User: The target is a DUF4242 domain-containing protein from an Actinomycetota bacterium.

Target sequence: MGYYMLFQHSPGAASDTPLGIHVRKADVNALCVFSSGEAAATARDAAAPDYYMEAVTPDDVVSLAAIHGVDVVALDAYQAKPTTLVRTVDVVEALTS

Starting nanobody, numbered sequentially along its chain: QVQLQESGGGLVQAGGSLRLSCAASGSTSNIFVMGWYRQAPGKEREQVAGITRNGTTDYADSVKGRFTISRDNDTVYLQMNSLKPEDTAVYYCAAYVIYRGRPPTLDYYWGQGTQVTVSS

A model of the two together, with the target as the first chain:
């Protein structure tokens, strides 16, 4: 099963900015990760039309979370089904099982 | 601040139908998704169906072909046909709200639930 993220081109920055979301009830910032290209495309079209899609591994997600100071992942946001929150310490197991 | 009010639950025989309604009030302009969840005794709460503002729907596999979600502005409906005893649960309306920002903010609200009981 492959995973995807959305990135905004960030001219002048060391790396492009991954799409994030703030979850008010949990008071956390999360990186958006998608379990399919279709889910990522839906989110891009709905909320982030200037972002591009890139395939990622669970290890990539952990690295990006560390780079951006984020300890929670939002899996499949912007869909007709609820978003799942996964702590970054659990990402490798959660996304490979 | 969103308030959700469910109605339409009750007792019905297997094979029968019910229609649930959920009216959202308050600050409803940023509701992105409305939907229905259910929880049977001793089970985890599960999504039944969801619908986005633009009409995209999703259904749990267990209800596909039997249940239909629809939306009219800030009111969502769940038409439940061919009901089975396994559908017995408290049904909760939910609303997911996304506020713009960098990053955008997700919030969510639940109704108090309505009992659906399907007898054999």
């Amino acid at each position: 099963m492959g995973y995807y993220m959305l990135f905004q081109h960030s001219p002048g920055a060391a790396s492009d900015t991954p799409l994030g979301i703030h979850v008010r009830k949990a008071d956390v910032n999360a990186l958006c990760v998608f379990s399919s290209g279709e889910a990522a495309a839906t989110a891009r079209d709905a909320a982030a039309p200037d972002y591009y899609m890139e395939a990622v591994t669970p290890d990539d997600v952990v690295s990006l979370a560390a780079i951006h100071g984020v300890d929670v992942v939002a899996l499949d946001a912007y869909q007709a089904k609820p978003t799942t929150l996964v702590r970054t310490v659990d990402v490798v197991e959660a996304l490979t099982s | 601040q969103v308030q959700l009010q469910e109605s339409g639950g009750g007792l019905v025989q297997a094979g029968g139908s019910l229609r649930l309604s959920c009216a959202a009030s308050g600050s409803t302009s940023n509701i992105f998704v409305m939907g229905w969840y259910r929880q049977a005794p001793g089970k985890e709460r599960e999504q039944v169906a969801g619908i986005t503002r633009n009409g995209t729907t999703d259904y749990a596999d267990s209800v596909k072909g039997r249940f239909t979600i629809s939306r009219d502005n800030d009111t969502v409906y769940l038409q439940m046909n061919s009901l089975k005893p396994e559908d017995t649960a408290v049904y909760y309306c939910a609303a997911y709200v996304i506020y713009r920002g960098r990053p955008p903010t997700l919030d969510y609200y639940w109704g108090q639930g309505t009992q659906v009981t399907v007898s054999s």

Expert: Every structure and outcome here reflects a prediction model's view of the interface, not a laboratory measurement.

User: What does Thr56→Asn do in the nanobody's CDR2?

Expert: It is predicted to be neutral. Either side chain only grazes target Ala80, so the starting sequence remains the working design.

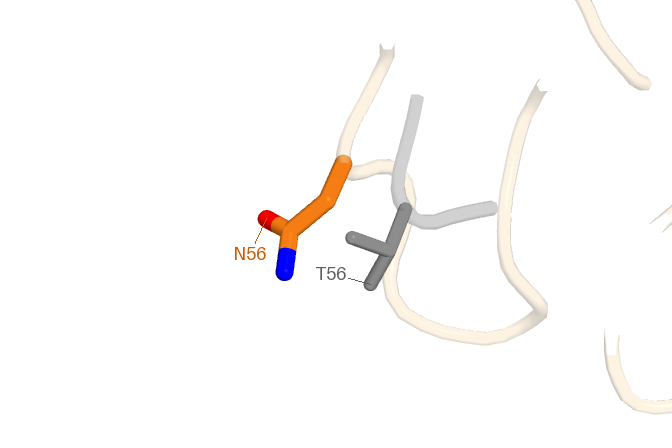
Thr56→Asn, with the old side chain gray and the new one orange; target residues, blue in close-ups, are too distant to appear here. Only one of the repeated predictions is pictured each time, with dashes for its possible hydrogen bonds; the description keeps to bonds found in a majority of the models.

User: How about Tyr96→Asp/Tyr99→Gln/Pro103→Phe in CDR3?

Expert: This variant is predicted to bind better and becomes the working design. Like the tyrosine, Asp96 rests against target Pro82, but it adds hydrogen bonds to target Thr83's backbone and side chain. Positions 99 and 103 lose their contacts with target Arg24 and Ile21, while binder Arg100 gains a hydrogen bond to target Ala46's backbone. The new bonds may outweigh the lost packing, though the swaps act together.

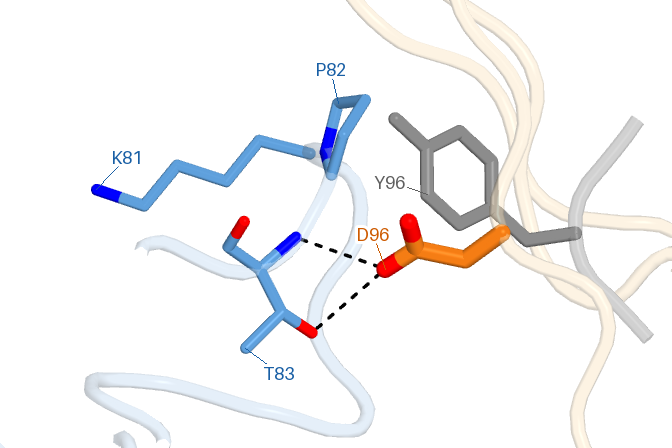
Tyr96→Asp beside target Lys81, Pro82 and Thr83.

User: And Asp96→Asn/Leu106→Ile?

Expert: The pair is predicted to bind much more weakly, with no reliable placement on the target. Asn removes the charge from the group bonding to target Thr83. Ile branches closer to the backbone, which might disturb position 106's main-chain hydrogen bonds with target His22 and Arg24. Either swap could be responsible.

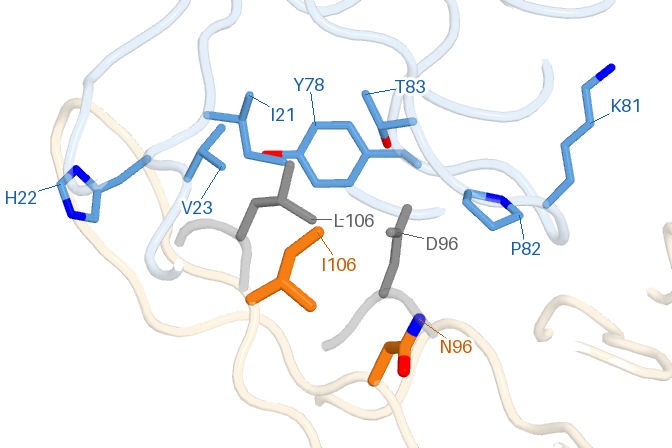
Leu106→Ile/Asp96→Asn with target Ile21, His22, Val23, Pro82 and Thr83.

User: What happens with Thr57→Val/Asp58→Asn/Asp107→Ser?

Expert: By the model, this variant is far less likely to bind, and its pose is uncertain. In the working design, CDR2's Thr57 skims target Ala80 and Asp58 sits against it, while CDR3's Asp107 forms a salt bridge with target Arg24. Losing that charge pair is a plausible cause, though not isolated here.

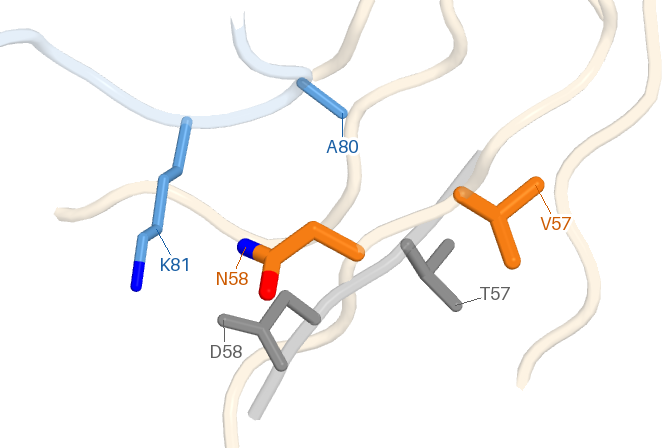
Asp58→Asn/Thr57→Val near target Ala80 and Lys81.

User: What about Asp96→Gly/Tyr108→Ser?

Expert: These swaps are expected to reduce affinity sharply, and no convincing complex emerges. Glycine has no side chain to bond with target Thr83, and serine is too small to replace Tyr108's ring against target Val23, Lys25 and Leu85. Both losses may contribute.

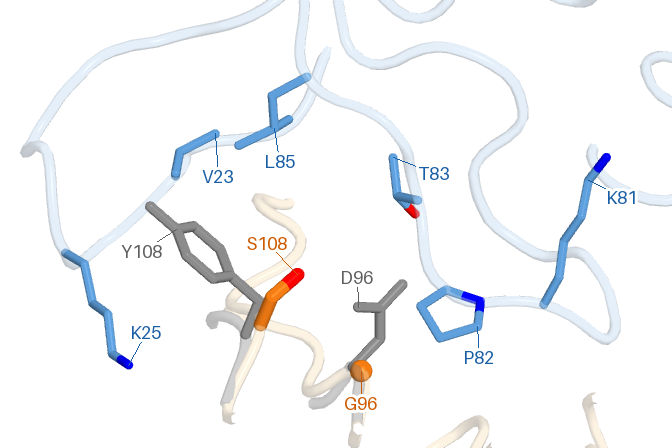
Tyr108→Ser/Asp96→Gly laid onto the working design's pose, with target Val23, Lys25, Thr83 and Leu85.

User: How does Ile98→Asp/Leu106→Phe fare?

Expert: It is predicted to bind far worse, without a dependable pose. Binder Ile98 lies against target Tyr78, and Leu106 against target Ile21 and Thr83. Burying a charge beside the tyrosine ring could be costly, but its effect cannot be separated from the phenylalanine's.

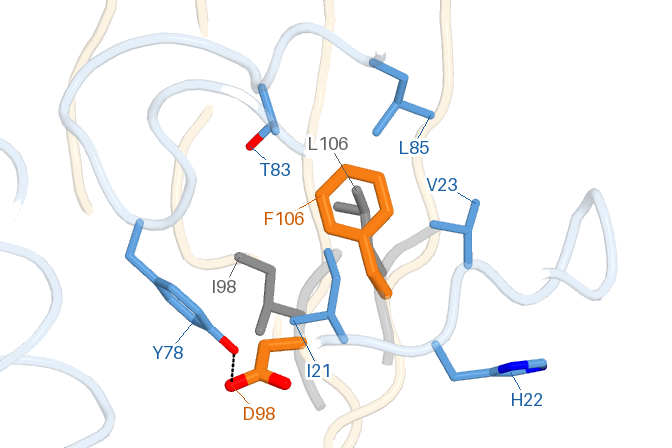
Leu106→Phe/Ile98→Asp among target Ile21, Val23, Tyr78 and Thr83.

User: And Ile98→Leu/Pro104→Glu/Thr105→Ala?

Expert: The combination is predicted to be strongly deleterious, leaving the binding mode unresolved. Binder Pro104 touches target Ile21 and pairs backbones with His22, while binder Thr105 leans on target His22 and Arg24. Losing proline's rigidity and trimming threonine may loosen this stretch, and leucine may fit target Tyr78 differently.

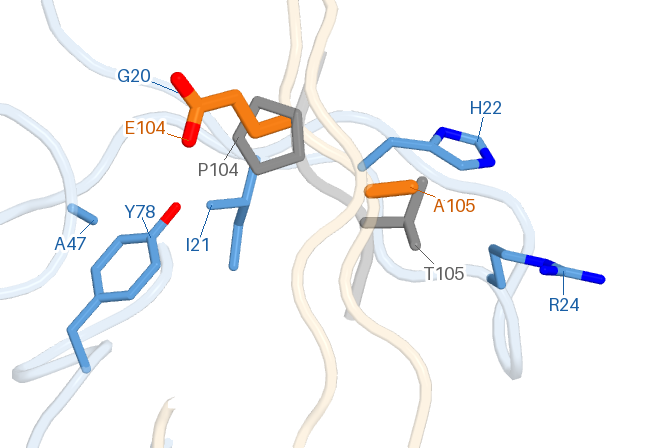
Pro104→Glu/Thr105→Ala alongside target Gly20, Ile21, His22 and Arg24.

User: What does Arg100→Val do alone?

Expert: Predicted binding is much weaker, with no trustworthy pose. Valine's side chain cannot replace this CDR3 arginine's hydrogen bond to target Ala46's backbone. One bond may not explain so large a drop; a short, branched residue might also reshape the loop.

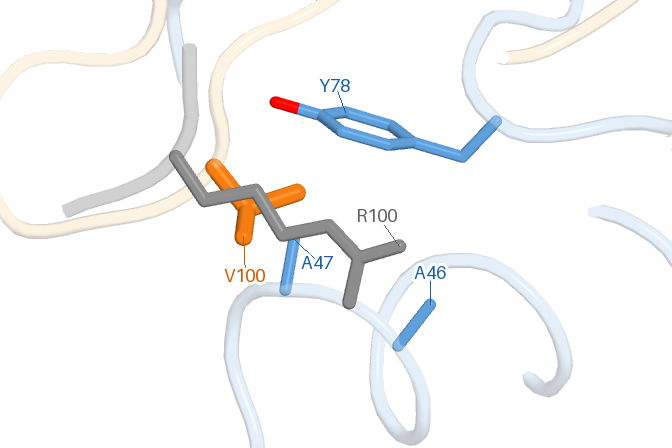
Arg100→Val with target Ala46, Ala47 and Tyr78.

User: And Asp107→Lys?

Expert: The model finds this variant far less likely to bind and cannot place it reliably. The swap replaces the salt bridge to target Arg24 with a positive charge near both Arg24 and Lys25, so repulsion is a reasonable inference.

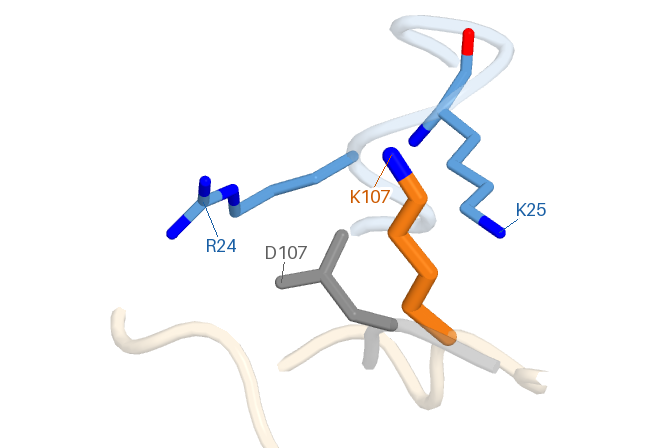
Asp107→Lys laid onto the working design's pose, beside target Arg24 and Lys25.

User: What about Leu106→Phe/Asp107→Tyr/Tyr108→Phe?

Expert: Affinity is expected to fall steeply, and the new contacts are uncertain. Tyrosine cannot keep the salt bridge to target Arg24, which may be the main cost. The flanking swaps also alter side chains that meet target Ile21, Val23 and Leu85.

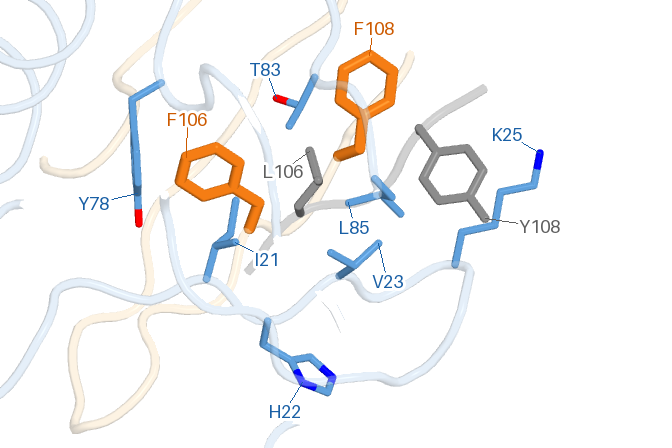
Leu106→Phe/Tyr108→Phe with target Ile21, Val23, Lys25 and Leu85.

User: What if Phe103→Pro restores the starting residue?

Expert: The variant is predicted to bind more tightly and becomes the working design. Phe103 has no stable target contact, whereas proline brushes target Gly20, Ile21, His22 and Asn29. Binder Gln99 gains a hydrogen bond to target Arg24, although binder Arg100 and Thr105 let go of target Ala46 and His22, respectively. Such light contacts explain little; proline may instead help by stiffening CDR3.

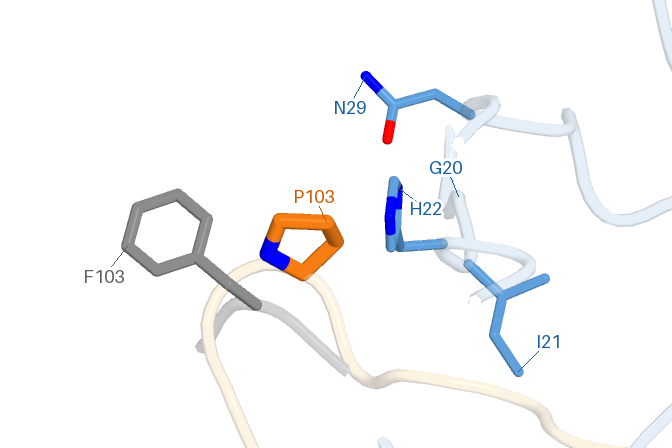
Phe103→Pro near target Gly20, Ile21, His22 and Asn29.

User: How does Phe32→Leu/Thr52→Arg/Asp107→Ala compare?

Expert: It is predicted to bind much worse, with no settled pose. CDR1 loses the ring lying against target Tyr78 and Gln79, CDR2 gets a long cation where threonine meets target Ala80, and CDR3 loses the acid paired with target Arg24. Any of these could matter.

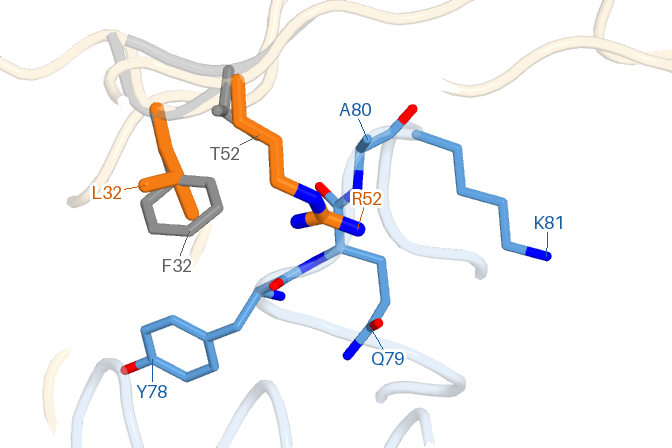
Thr52→Arg/Phe32→Leu laid onto the working design's pose, with target Tyr78, Gln79, Ala80 and Lys81.

User: And Pro103→Ala/Tyr108→Phe?

Expert: This pair is expected to reduce affinity. Ala103 makes no lasting contact. Phe108 still meets target Leu85 and picks up Thr83, but loses target Val23 and the backbone hydrogen bond with Lys25. Binder Gln99 releases target Arg24, while other contacts form, including Arg100's earlier bond. A looser loop or a shifted ring could explain the decline.

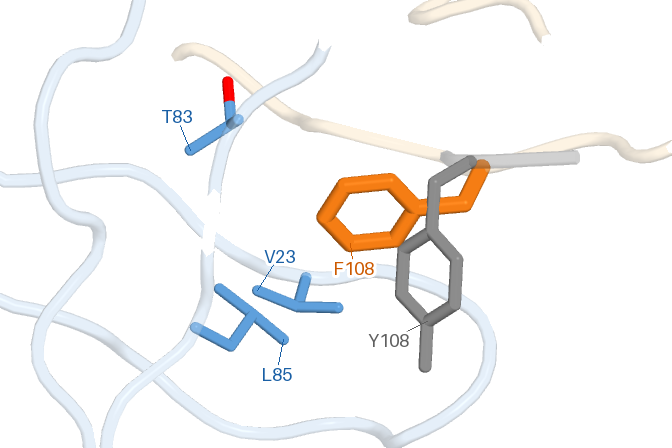
Tyr108→Phe beside target Val23, Thr83 and Leu85.

User: What does Val33→Ala/Gly50→Leu do?

Expert: Binding becomes far less likely, by the model, and no clear pose remains. CDR1's Val33 covers target Ala80, Lys81 and Pro82, while CDR2's Gly50 just reaches target Ala80. Alanine may leave a gap, and leucine may crowd the same segment.

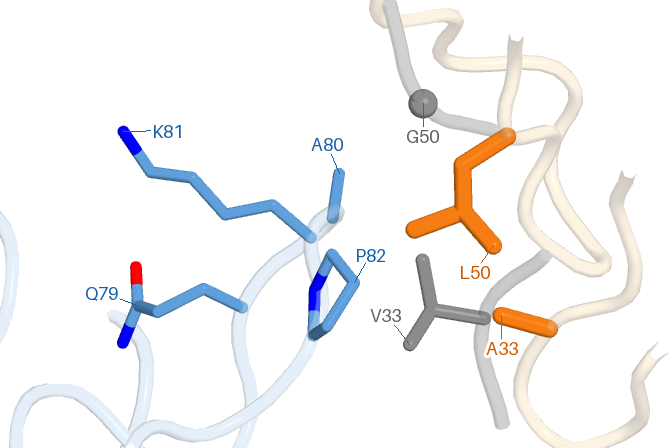
Val33→Ala/Gly50→Leu facing target Gln79, Ala80, Lys81 and Pro82.

User: How about Asp96→Leu/Pro104→Asp/Asp107→Glu?

Expert: This variant is predicted to be strongly deleterious, and the pose shifts. Leu96 loses the bonds to target Thr83. Asp104 pairs backbones with target Gly20 instead of His22 and hydrogen-bonds to target Tyr51. Glu107 keeps the salt bridge to target Arg24, suggesting that this bridge alone cannot hold the original arrangement.

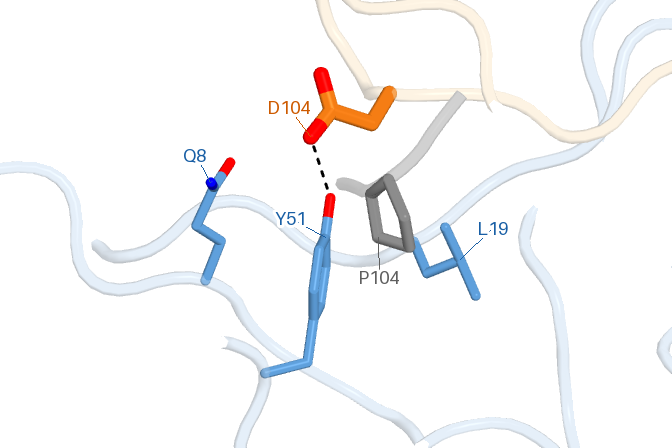
Pro104→Asp, with the old binder laid onto the new pose, near target Gln8, Leu19 and Tyr51.

User: And Asp96→Glu/Leu106→Trp?

Expert: Together they are expected to enhance affinity, and both enter the working design. Glu96 gives up packing against target Pro82 but keeps both hydrogen bonds to Thr83. Trp106 preserves the backbone pairing with target His22 and Arg24, and extends the packing from target Ile21 and Thr83 to Val23 and Leu85. The broad indole plausibly covers this largely hydrophobic patch more fully, although neither swap is tested alone.

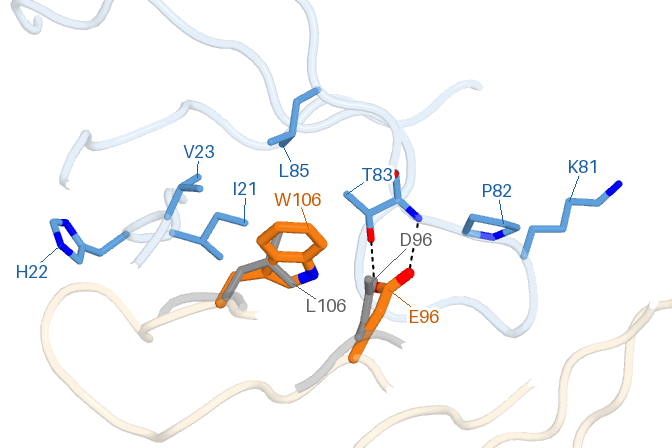
Leu106→Trp/Asp96→Glu with target Ile21, Val23, Pro82, Thr83 and Leu85.

User: What about Asp58→Leu?

Expert: The nanobody is predicted to bind far more weakly and lacks a credible pose. Binder Asp58 lies against target Ala80 and Lys81. No salt bridge is modelled there, but a small acid may suit the lysine's surroundings better than a greasy side chain.

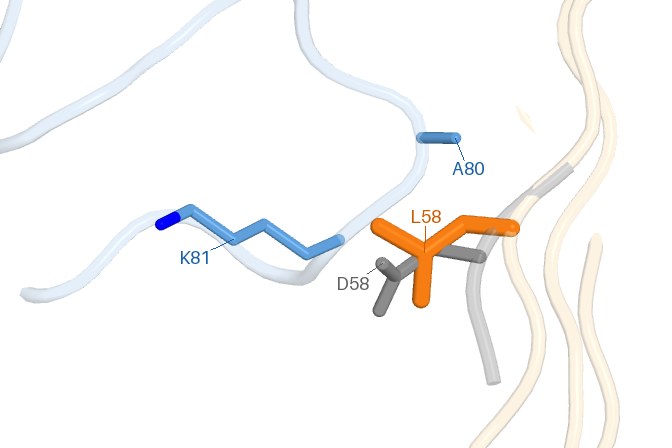
Asp58→Leu beside target Ala80 and Lys81.

User: How does Ile98→Tyr fare?

Expert: It is predicted to be beneficial and joins the working design. Tyrosine keeps the contact with target Tyr78, reaches target Ala77, and hydrogen-bonds to target Thr83 and the Tyr78 backbone. Binder Phe32 also gains contact with target Ala46. This site seems to reward a ring with a polar tip, which adds bonding that isoleucine's side chain cannot offer.

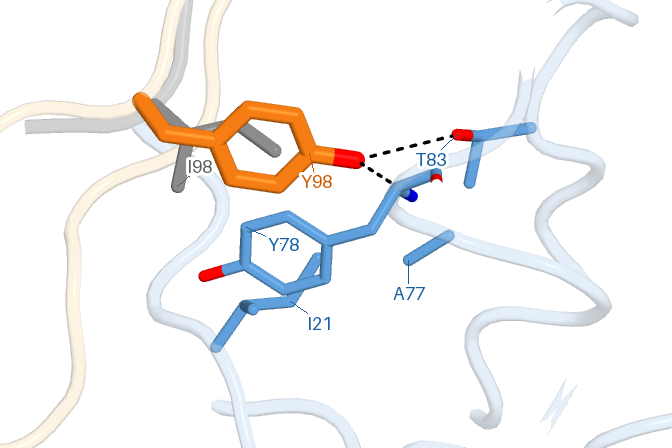
Ile98→Tyr among target Ile21, Ala77, Tyr78 and Thr83.

User: And Asp107→Ile?

Expert: This swap is expected to reduce affinity greatly. Isoleucine still touches target Arg24, but the aspartate's salt bridges, now to both Arg24 and Lys25, disappear, as does binder Tyr108's backbone hydrogen bond to target Lys25. Packing apparently cannot substitute for charge here.

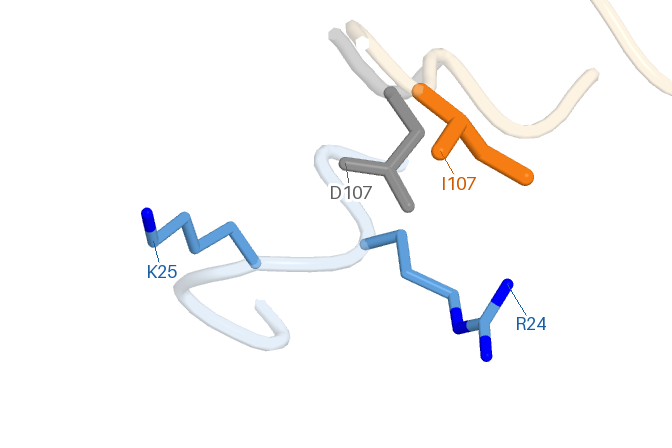
Asp107→Ile next to target Arg24 and Lys25.

User: Which design is best overall?

Expert: The working design, carrying Tyr96→Glu/Ile98→Tyr/Tyr99→Gln/Leu106→Trp, is predicted to bind far better than the start, with a confidently modelled interface.

Final sequence: QVQLQESGGGLVQAGGSLRLSCAASGSTSNIFVMGWYRQAPGKEREQVAGITRNGTTDYADSVKGRFTISRDNDTVYLQMNSLKPEDTAVYYCAAEVYQRGRPPTWDYYWGQGTQVTVSS

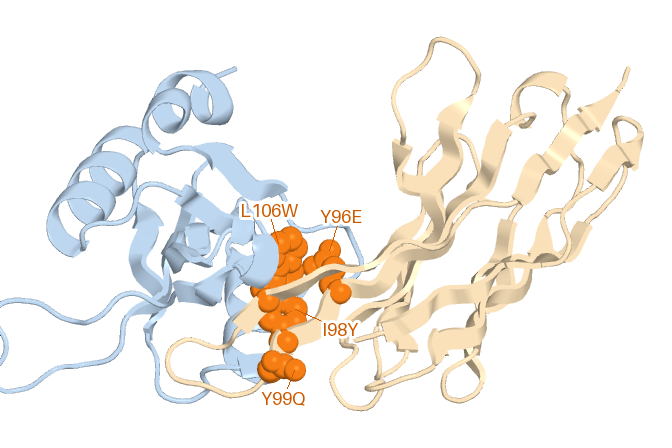
The final complex, with the target pale blue, the binder pale orange and side chains that differ from the start as orange spheres.

User: What does this target want from a binder?

Expert: The predictions favor a CDR3 that pairs backbones with target His22 and Arg24 through positions 104 and 106, with proline at 103 and aspartate at 107 facing target Arg24 and Lys25. They also favor tyrosine at 98 against target Tyr78 and, on evidence from combined swaps, an acid at 96 bonding to target Thr83 and tryptophan at 106 over target Ile21, Val23 and Leu85. Binder Phe32, Val33, Tyr37, Gln47, Thr52 and Asp58 cradle the target loop from Tyr78 to Pro82.

They most clearly disfavor a positive or hydrophobic residue at 107, leucine at 58 and valine at 100. Shrinking Val33 or Tyr108, enlarging Gly50 or Thr52, and replacing Pro104 also look risky, though those swaps appear only alongside others.